A methionine, its flexible, greasy side chain offered from a helix in a site rich in arginines, marks the surface of methylated-DNA--protein-cysteine methyltransferase that this design covers. The target is a DNA repair protein from Pseudomonadota, and its partner is a 63-residue minibinder. Every structure and every effect on binding described here comes from computer prediction, with nothing measured.

Target sequence: MAPLNFVLSHIPSPQGPILLLCDEQQRLRALDWQGYEARMALLMRRQYPRDAVQMHSSAAAPAPVADALAAYFDGELRALDRLALALGGTDFQRQVWTALRAIPAGSTRSYASLATQIGRPAAVRALGMANGANPISIVLPCHRVIGSDASLTGYAGGLARKQWLLAHEARHSKKPA

Starting binder: MKKRKVILKADQYGDLLHLYELAKKKYKGKNKKKLVKFFKRAIKTLENGKDEFIFDESEIKID

Co-folded model of the target and the binder:
């Protein structure tokens, strides 16, 4: 059994420190908020069930990841598009997470519309669960999926952060009149 | 005994995972055992394709 070596680092954000987990090829494997370390570890165990995942701390985040996130929080909403990701999980989970990445900043989708978009209209419930198990918050924009009545439902980092991210993206996606 | 019925939403799955792990880390003894069992049962309900979750209020009463 070959171990997967992931490097844990931190960066600041307007909504509190962000945890970054990158592999040896500097691909992003997880992103979550400070205080959610135990959930991050649980998700890594569940999404890489045949691997020994080992996590090591680093003082510095990889510059490409840190710079892209800083730019995103500064209003450059497309800065995250170029980040290299690597995903575990099931085929269905990866299908959902890939579809999330295609939702433009400043836009939202309902759970039902996203299920239809991926050709799985009967899988709305399973899609919601995959969205809740998203390993890479913000970059895979699970916060952009909302209730069909435009209600904010669940978000693993808390609804206040979901509201902030949506407002941030709405503000910076609009053009001056 | 006061039974409650809650409709769990699938997009709360990540929150339940967090609360489950938090209960394991933050509580001790009988309170830990009760909360861990409670959140695990809620997680299992969603994982089994169900959303109706019935519990007694004593399951989450601490101290």
């Amino acid at each position: 059994m070959a171990p997967l070596n992931f490097v844990l680092s931190h960066i600041p954000s307007p909504q509190g420190p962000i945890l970054l987990l990158c592999d040896e090829q500097q691909r992003l494997r997880a992103l979550d908020w400070q205080g959610y370390e135990a959930r991050m570890a649980l998700l890594m165990r569940r999404q890489y069930p045949r691997d020994a995942v080992q996590m090591h701390s680093s003082a510095a985040a990889p510059a490409p990841v840190a710079d892209a996130l800083a730019a995103y929080f500064d209003g450059e909403l497309r800065a995250l598009d170029r980040l290299a990701l690597a995903l575990g999980g099931t085929d269905f989970q990866r299908q959902v997470w890939t579809a999330l990445r295609a939702i433009p900043a400043g836009s939202t989708r309902s759970y039902a519309s996203l299920a239809t978009q991926i050709g799985r209209p009967a899988a709305v419930r399973a899609l919601g669960m995959a969205n809740g198990a998203n390993p890479i918050s913000i970059v895979l924009p699970c916060h952009r999926v909302i209730g069909s009545d435009a209600s904010l439902t669940g978000y693993a980092g808390g609804l206040a952060r979901k509201q902030w991210l949506l407002a941030h993206e709405a503000r910076h996606s609009k053009k001056p009149a | 005994m006061k039974k409650r019925k809650v409709i769990l939403k699938a997009d709360q799955y990540g929150d339940l995972l967090h609360l489950y792990e938090l209960a394991k880390k933050k509580y001790k003894g009988k309170n830990k055992k009760k909360l861990v069992k409670f959140f695990k049962r809620a997680i299992k309900t969603l994982e089994n394709g169900k959303d109706e979750f019935i519990f007694d209020e004593s399951e989450i009463k601490i101290d």

At the start, the binder's Tyr13, Leu46 and Glu47 gather around that methionine, target Met129. The binder's first helix supplies most of the interface, from Ala10 beside target Arg125 to Glu21 beside target Leu42. All mutations are in the binder, and each candidate is made from the best design so far and compared with it.

## Candidate 1

Do p.Ala10Lys and p.Glu21Trp leave predicted binding better or worse than at the start?

Far worse. Binder Ala10 originally rests against target Arg125 and Gly128, while binder Glu21 touches target Ala38 and Leu42 and forms a salt bridge with Arg45. The mutant cannot be placed reliably. Either larger side chain might crowd the interface, and neither is kept.

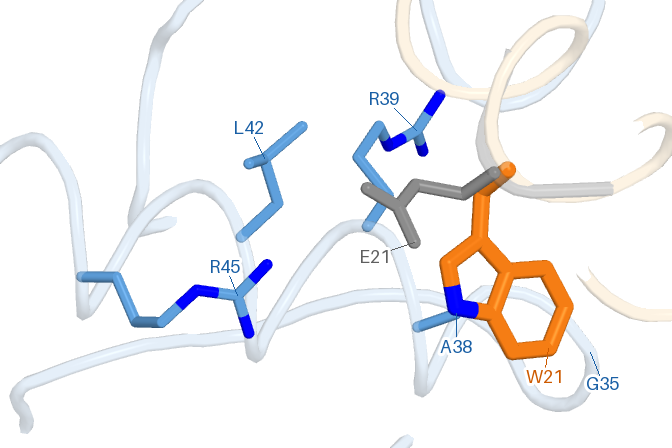
The p.Glu21Trp mutation laid onto the earlier pose, with the old side chain gray, the new one orange and target residues, including Ala38, Leu42 and Arg45, blue. Each close-up shows one of several predicted models, with close polar atoms joined by dashes; the discussion ignores those that don't recur across predictions.

## Candidate 2

Are p.Ala10Arg and p.Glu21Gln bad news for binding?

Yes, very bad in the prediction, and both are dropped. No dependable bound arrangement replaces the old contacts. A long, positive side chain beside target Arg125 is again a plausible culprit, but the accompanying mutation prevents a firm attribution.

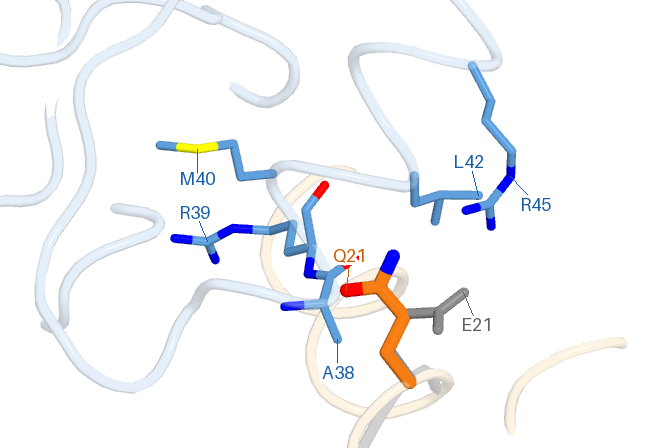
The p.Glu21Gln mutation overlaid on the earlier pose, near target Ala38, Leu42 and Arg45.

## Candidate 3

Which direction does binding move with p.Asp11Ser and p.Asp15Ile?

Upward, as modelled, and both are carried forward. Binder Ser11 still touches target Tyr111 and Thr153, though it gives up aspartate's hydrogen bonds to them and to the Gly154 backbone. Binder Asp15 only grazes the target loop, whereas isoleucine settles against its Ala156. Trading negative charge for nonpolar contact may outweigh the losses, which include binder Glu21's salt bridge, but neither mutation can take the credit alone.

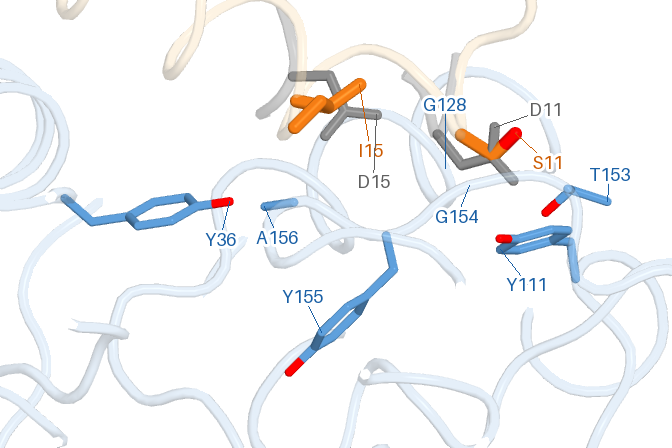
The p.Asp11Ser and p.Asp15Ile mutations beside target Tyr111, Thr153 and Ala156.

## Candidate 4

What do p.Ala10Gly and p.His18Tyr do to the interaction?

They are predicted to loosen it and are not kept. Binder Ala10's packing against target Arg125, Gly128 and Met129 gives way to a hydrogen bond between the glycine and Met129 backbones. Binder Tyr18 meets target Tyr36, as histidine does. Binder Ser11 loses target Thr153, and the hydrogen bonds to target Arg125 rearrange, leaving the cause unclear from this pair alone.

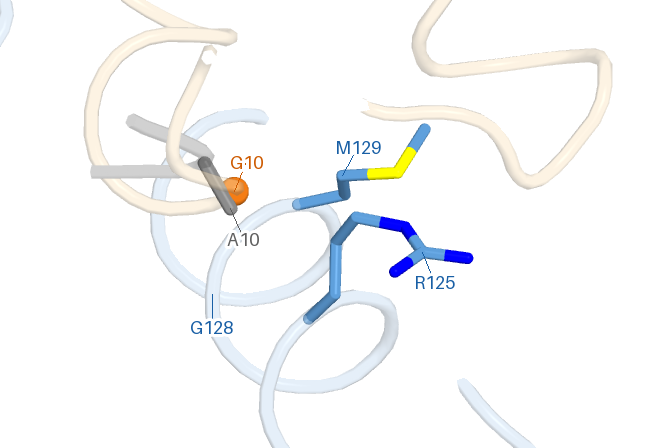
The p.Ala10Gly mutation with target Arg125, Gly128 and Met129.

## Candidate 5

Does p.Glu47Asp leave binding better or worse than in the best design so far?

Far worse, by prediction, so glutamate stays. Either acid on the binder's second helix forms a salt bridge with target Arg46. With aspartate, however, contacts elsewhere to target Thr153, Arg39 and Arg125 are lost, and binder Lys24 approaches the similarly positive target Arg45. The shorter side chain may preserve its bridge only by shifting the binder.

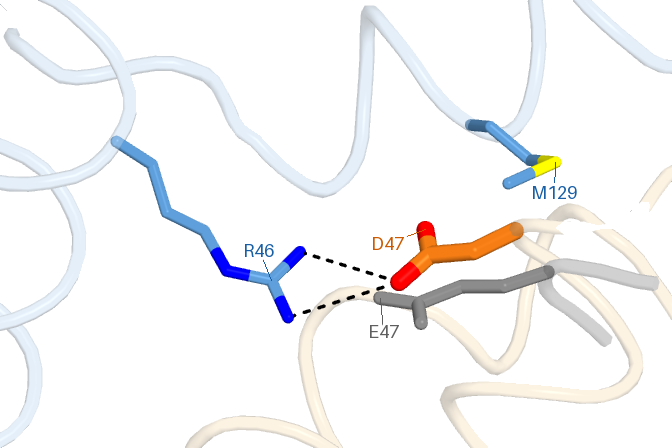
The p.Glu47Asp mutation beside target Arg46 and Met129.

## Candidate 6

Is the pairing of p.His18Tyr and p.Leu46Met bad news for binding?

Yes, the computed loss is large, and the pair is discarded. Beforehand, binder His18 touches target Tyr36, while binder Leu46 lies against target Met129 and hydrogen-bonds through its backbone to Arg125. Afterward, there is no trustworthy placement. Tyrosine appears in candidate 4 with a milder result, so losing leucine's branched shape may add to the damage.

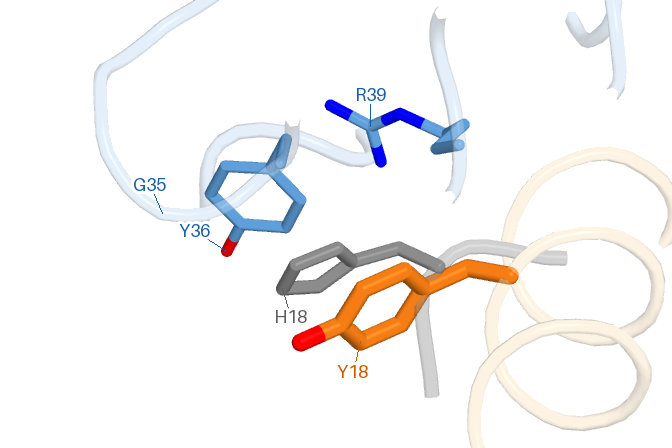
The p.His18Tyr mutation with target Gly35, Tyr36 and Arg39.

## Candidate 7

Which way does binding move with p.Ala10Gly alone?

Nowhere much; predicted binding stays about level, and alanine is retained. Glycine again exchanges side-chain packing for a backbone hydrogen bond to target Met129, apparently an even trade. This points to p.His18Tyr as the liability in candidate 4, at least in that combination.

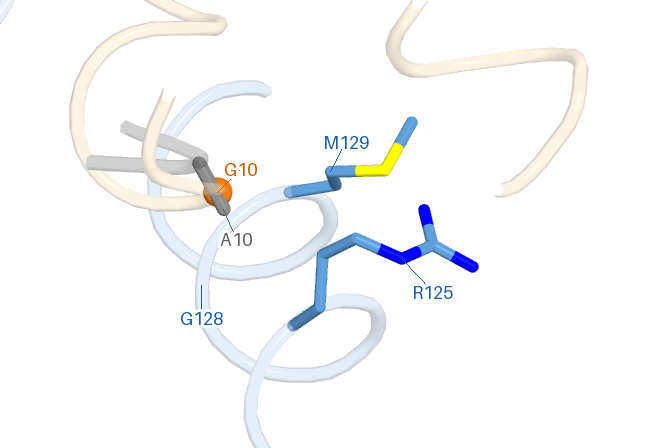
The p.Ala10Gly mutation near target Arg125, Gly128 and Met129.

## Candidate 8

What does p.His18Val do to the interaction?

It greatly loosens the modelled interaction, so histidine stays. Histidine's ring lies against target Tyr36, while the valine variant finds no convincing position on the target. A short, branched side chain probably substitutes poorly for a flat ring, and valine is also less comfortable in a helix.

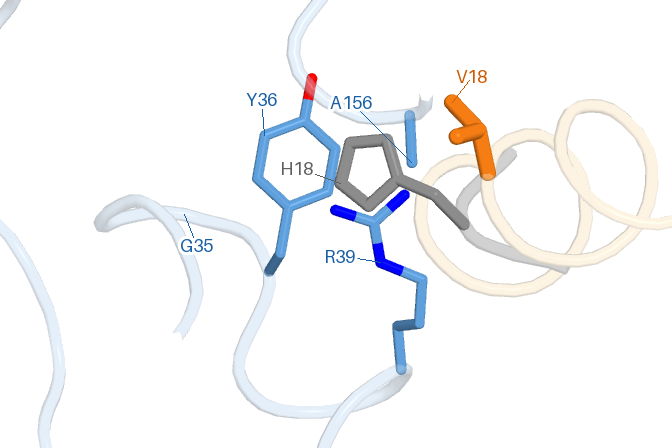
The p.His18Val mutation among target Tyr36, Arg39 and Ala156.

## Candidate 9

Is binding better or worse with p.Gly14Gln and p.Lys50Glu?

It is expected to be far worse, and neither is kept. Binder Gly14 skims target Arg39, Gly132 and Ala156, and the backbone of binder Lys50, in a loop, hydrogen-bonds to target Arg125. The mutant's placement is too uncertain to show new contacts. Glutamine may obstruct the helix's close approach, though the charge reversal could also matter.

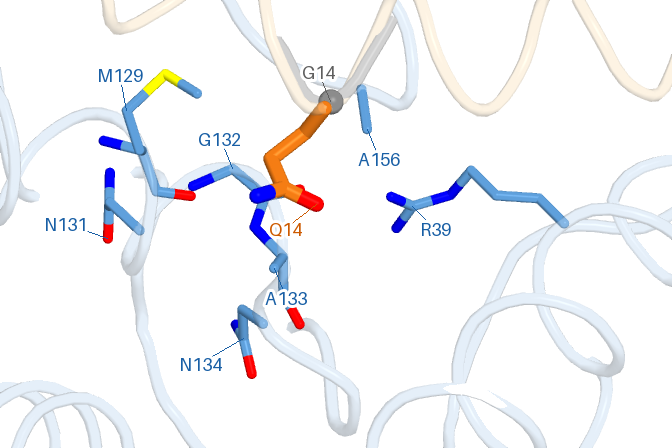
The p.Gly14Gln mutation superimposed on the earlier pose, near target Arg39, Gly132 and Ala156.

## Candidate 10

Does p.His18Ser spell bad news for binding?

Yes, predicted binding falls sharply, and serine is set aside. In place of histidine's contact with target Tyr36, there is no reliable complex to inspect. A small polar residue fares much like a small nonpolar one, suggesting that the ring's reach and shape matter.

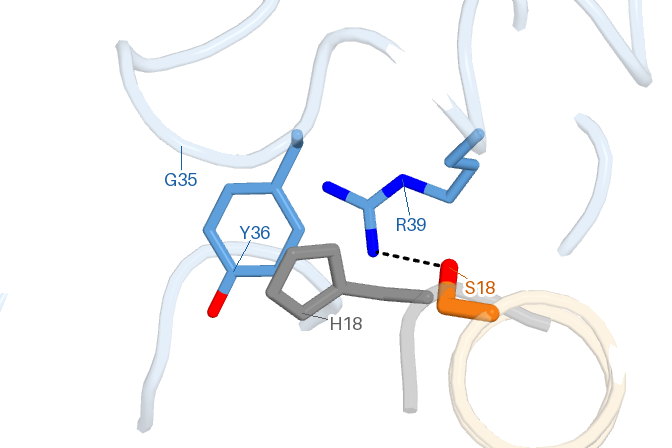
The p.His18Ser mutation beside target Gly35, Tyr36 and Arg39.

## Candidate 11

In which direction do p.Gly14Phe and p.Leu46Tyr move binding?

Steeply downward in the model, so both are dropped. One ring goes where binder Gly14 brushes the target, and the other replaces the leucine against target Met129. No credible docking emerges. Crowding is a reasonable guess, but it could arise at either position.

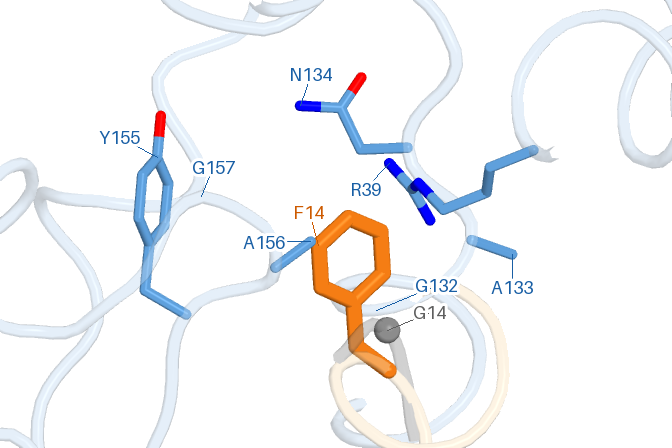
The p.Gly14Phe mutation laid onto the earlier pose, with target Arg39, Gly132 and Ala156.

## Candidate 12

What happens to the interaction with p.Gly14Tyr and p.Leu17Glu?

It is predicted to loosen severely, and neither mutation survives. Binder Leu17 normally nestles against target Arg39 and Leu42, whereas the mutant has no well-defined bound position. Putting a charge against a leucine may be costly, on top of any strain from replacing glycine with a ring.

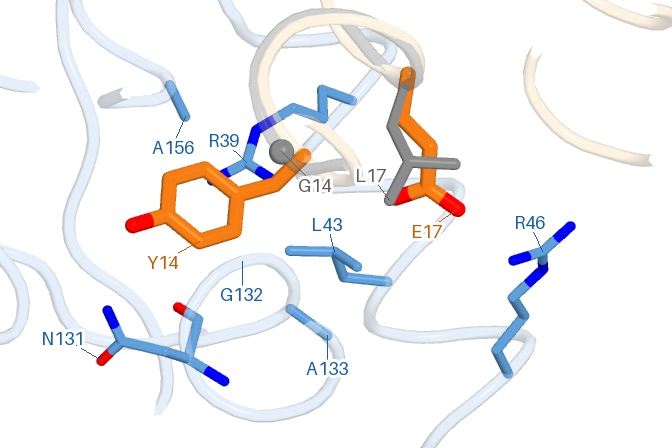
The p.Gly14Tyr and p.Leu17Glu mutations overlaid on the earlier pose, near target Arg39, Leu43, Arg46 and Gly132.

## Candidate 13

Do p.Gln12Tyr and p.His18Trp leave binding better or worse?

Far worse, as computed, and both are discarded. Binder Gln12 has no consistent target partner, while His18 leans on target Tyr36. The new complex is too uncertain to interpret. Suspicion falls on tryptophan, which may be too large for histidine's place, although it is not tested alone.

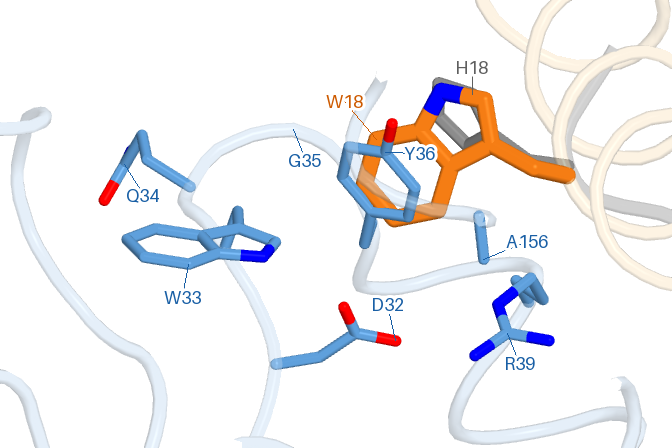
The p.His18Trp mutation superimposed on the earlier pose, beside target Gly35, Tyr36 and Arg39.

## Candidate 14

Is p.Glu21Ala bad news for binding?

No, the prediction makes it good news, and alanine is carried forward. Binder Glu21, already without its salt bridge, touches target Ala38, Arg39 and Leu42; alanine keeps the Ala38 and Leu42 contacts. Binder Leu17 trades target Arg39 for Ala133, binder Tyr20 gains target Leu42, and target Met129 meets binder Glu47 instead of Ala10. A small, helix-friendly side chain probably suits this nonpolar patch better than an unpaired charge.

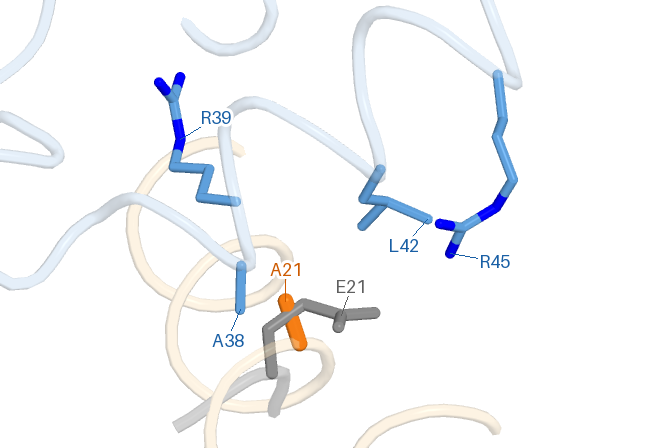
The p.Glu21Ala mutation with target Ala38, Arg39, Leu42 and Arg45.

## Candidate 15

Which direction does binding take with p.Ile15Val and p.Leu17Phe?

Far downward, by prediction, so neither is kept. Binder position 15 moves from target Ala156 to Gly154 and Tyr155. Binder Phe17 keeps target Leu42 but reaches Leu43 and Arg46 instead of Ala133, and binder Lys25 loses target Ala38. Together, the mutations may seat the helix less favorably.

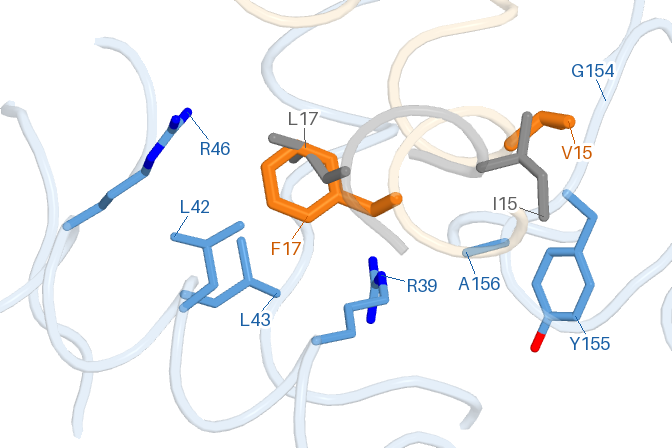
The p.Leu17Phe and p.Ile15Val mutations among target Leu42, Leu43, Arg46, Tyr155 and Ala156.

## Candidate 16

What does p.Gly14Tyr alone do to the interaction?

It loosens the predicted interaction, and glycine stays. Where glycine makes only glancing contact, tyrosine presses against target Tyr36, Arg39, Gly132, Tyr155 and Ala156 and hydrogen-bonds to the Ala156 backbone. Yet binder Ser11 loses target Thr153, and binder Ile15 loses target Ala156. The ring seems to fit at its neighbors' expense. The larger fall in candidate 12 suggests that p.Leu17Glu adds harm there.

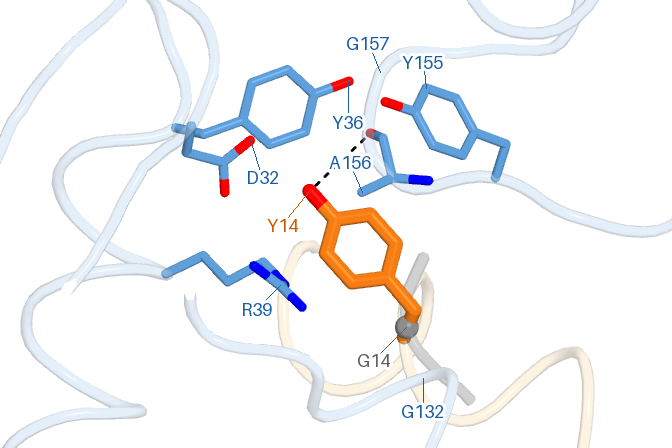
The p.Gly14Tyr mutation with target Tyr36, Arg39, Gly132, Tyr155 and Ala156.

## Candidate 17

Do p.Ile15Met and p.Lys25Val leave binding better or worse than in the best design so far?

Better, as modelled, and both are carried forward. Binder position 15 still touches target Ala156, and binder position 25 still touches target Ala38, so the contacts do not explain the gain. Methionine's flexibility might help, as might removing a positive charge near an arginine-rich target helix.

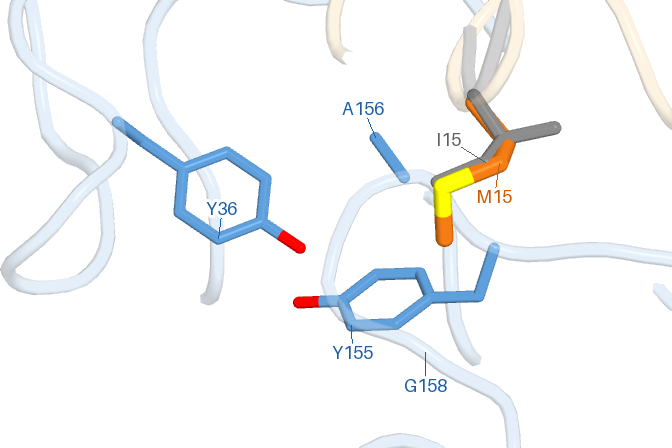
The p.Ile15Met mutation near target Tyr36, Tyr155, Ala156 and Gly158.

## Candidate 18

Are p.Gly14Leu and p.Lys50Gln bad news for binding?

Yes, the expected loss is large, and both are dropped. In the best design so far, the backbones of binder Gly14 and Lys50 hydrogen-bond to target Arg39 and Arg125, respectively. The mutant cannot be positioned with any assurance. Added bulk at position 14 is again a likely contributor, though the glutamine's share is unknown.

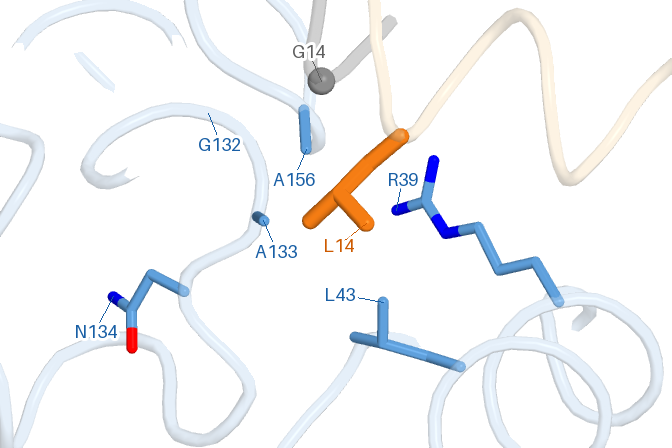
The p.Gly14Leu mutation beside target Arg39, Gly132, Ala133 and Ala156.

## The resulting design

Candidate 17 is the best overall, carrying p.Asp11Ser, p.Asp15Met, p.Glu21Ala and p.Lys25Val relative to the start. Its predicted binding is far better than the starting binder's, and its interface is modelled with confidence.

Final binder: MKKRKVILKASQYGMLLHLYALAKVKYKGKNKKKLVKFFKRAIKTLENGKDEFIFDESEIKID

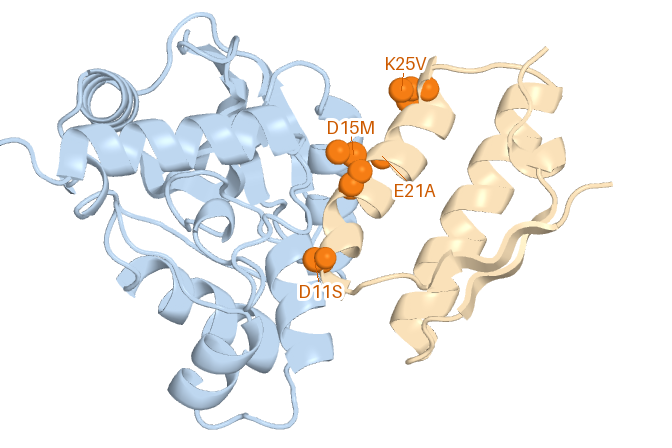
The whole final complex, with the target pale blue, the binder pale orange and side chains that differ from the start as orange spheres.

## What this target wants

The predictions favor a binder whose first helix lies close to the target. That means a small residue at binder position 10, glycine at 14, leucine at 17 against target Leu42 and Ala133, and histidine at 18 against target Tyr36 and Arg39. They also favor uncharged residues along this face: alanine at 21 and, with support only from paired mutations, serine at 11, methionine or isoleucine at 15 and valine at 25.

Binder Tyr13, Leu46 and Glu47 cover target Met129, with glutamate preferred to aspartate for the salt bridge to target Arg46. The backbones of binder Leu46 and Lys50 hold target Arg125.

The predictions argue against enlarging binder Gly14, replacing His18 or shortening Glu47. Less directly, they disfavor long positive side chains at 10 and an acid or a ring at 17. Extra contacts at one position are no guarantee of tighter predicted binding, especially when neighboring residues lose their own.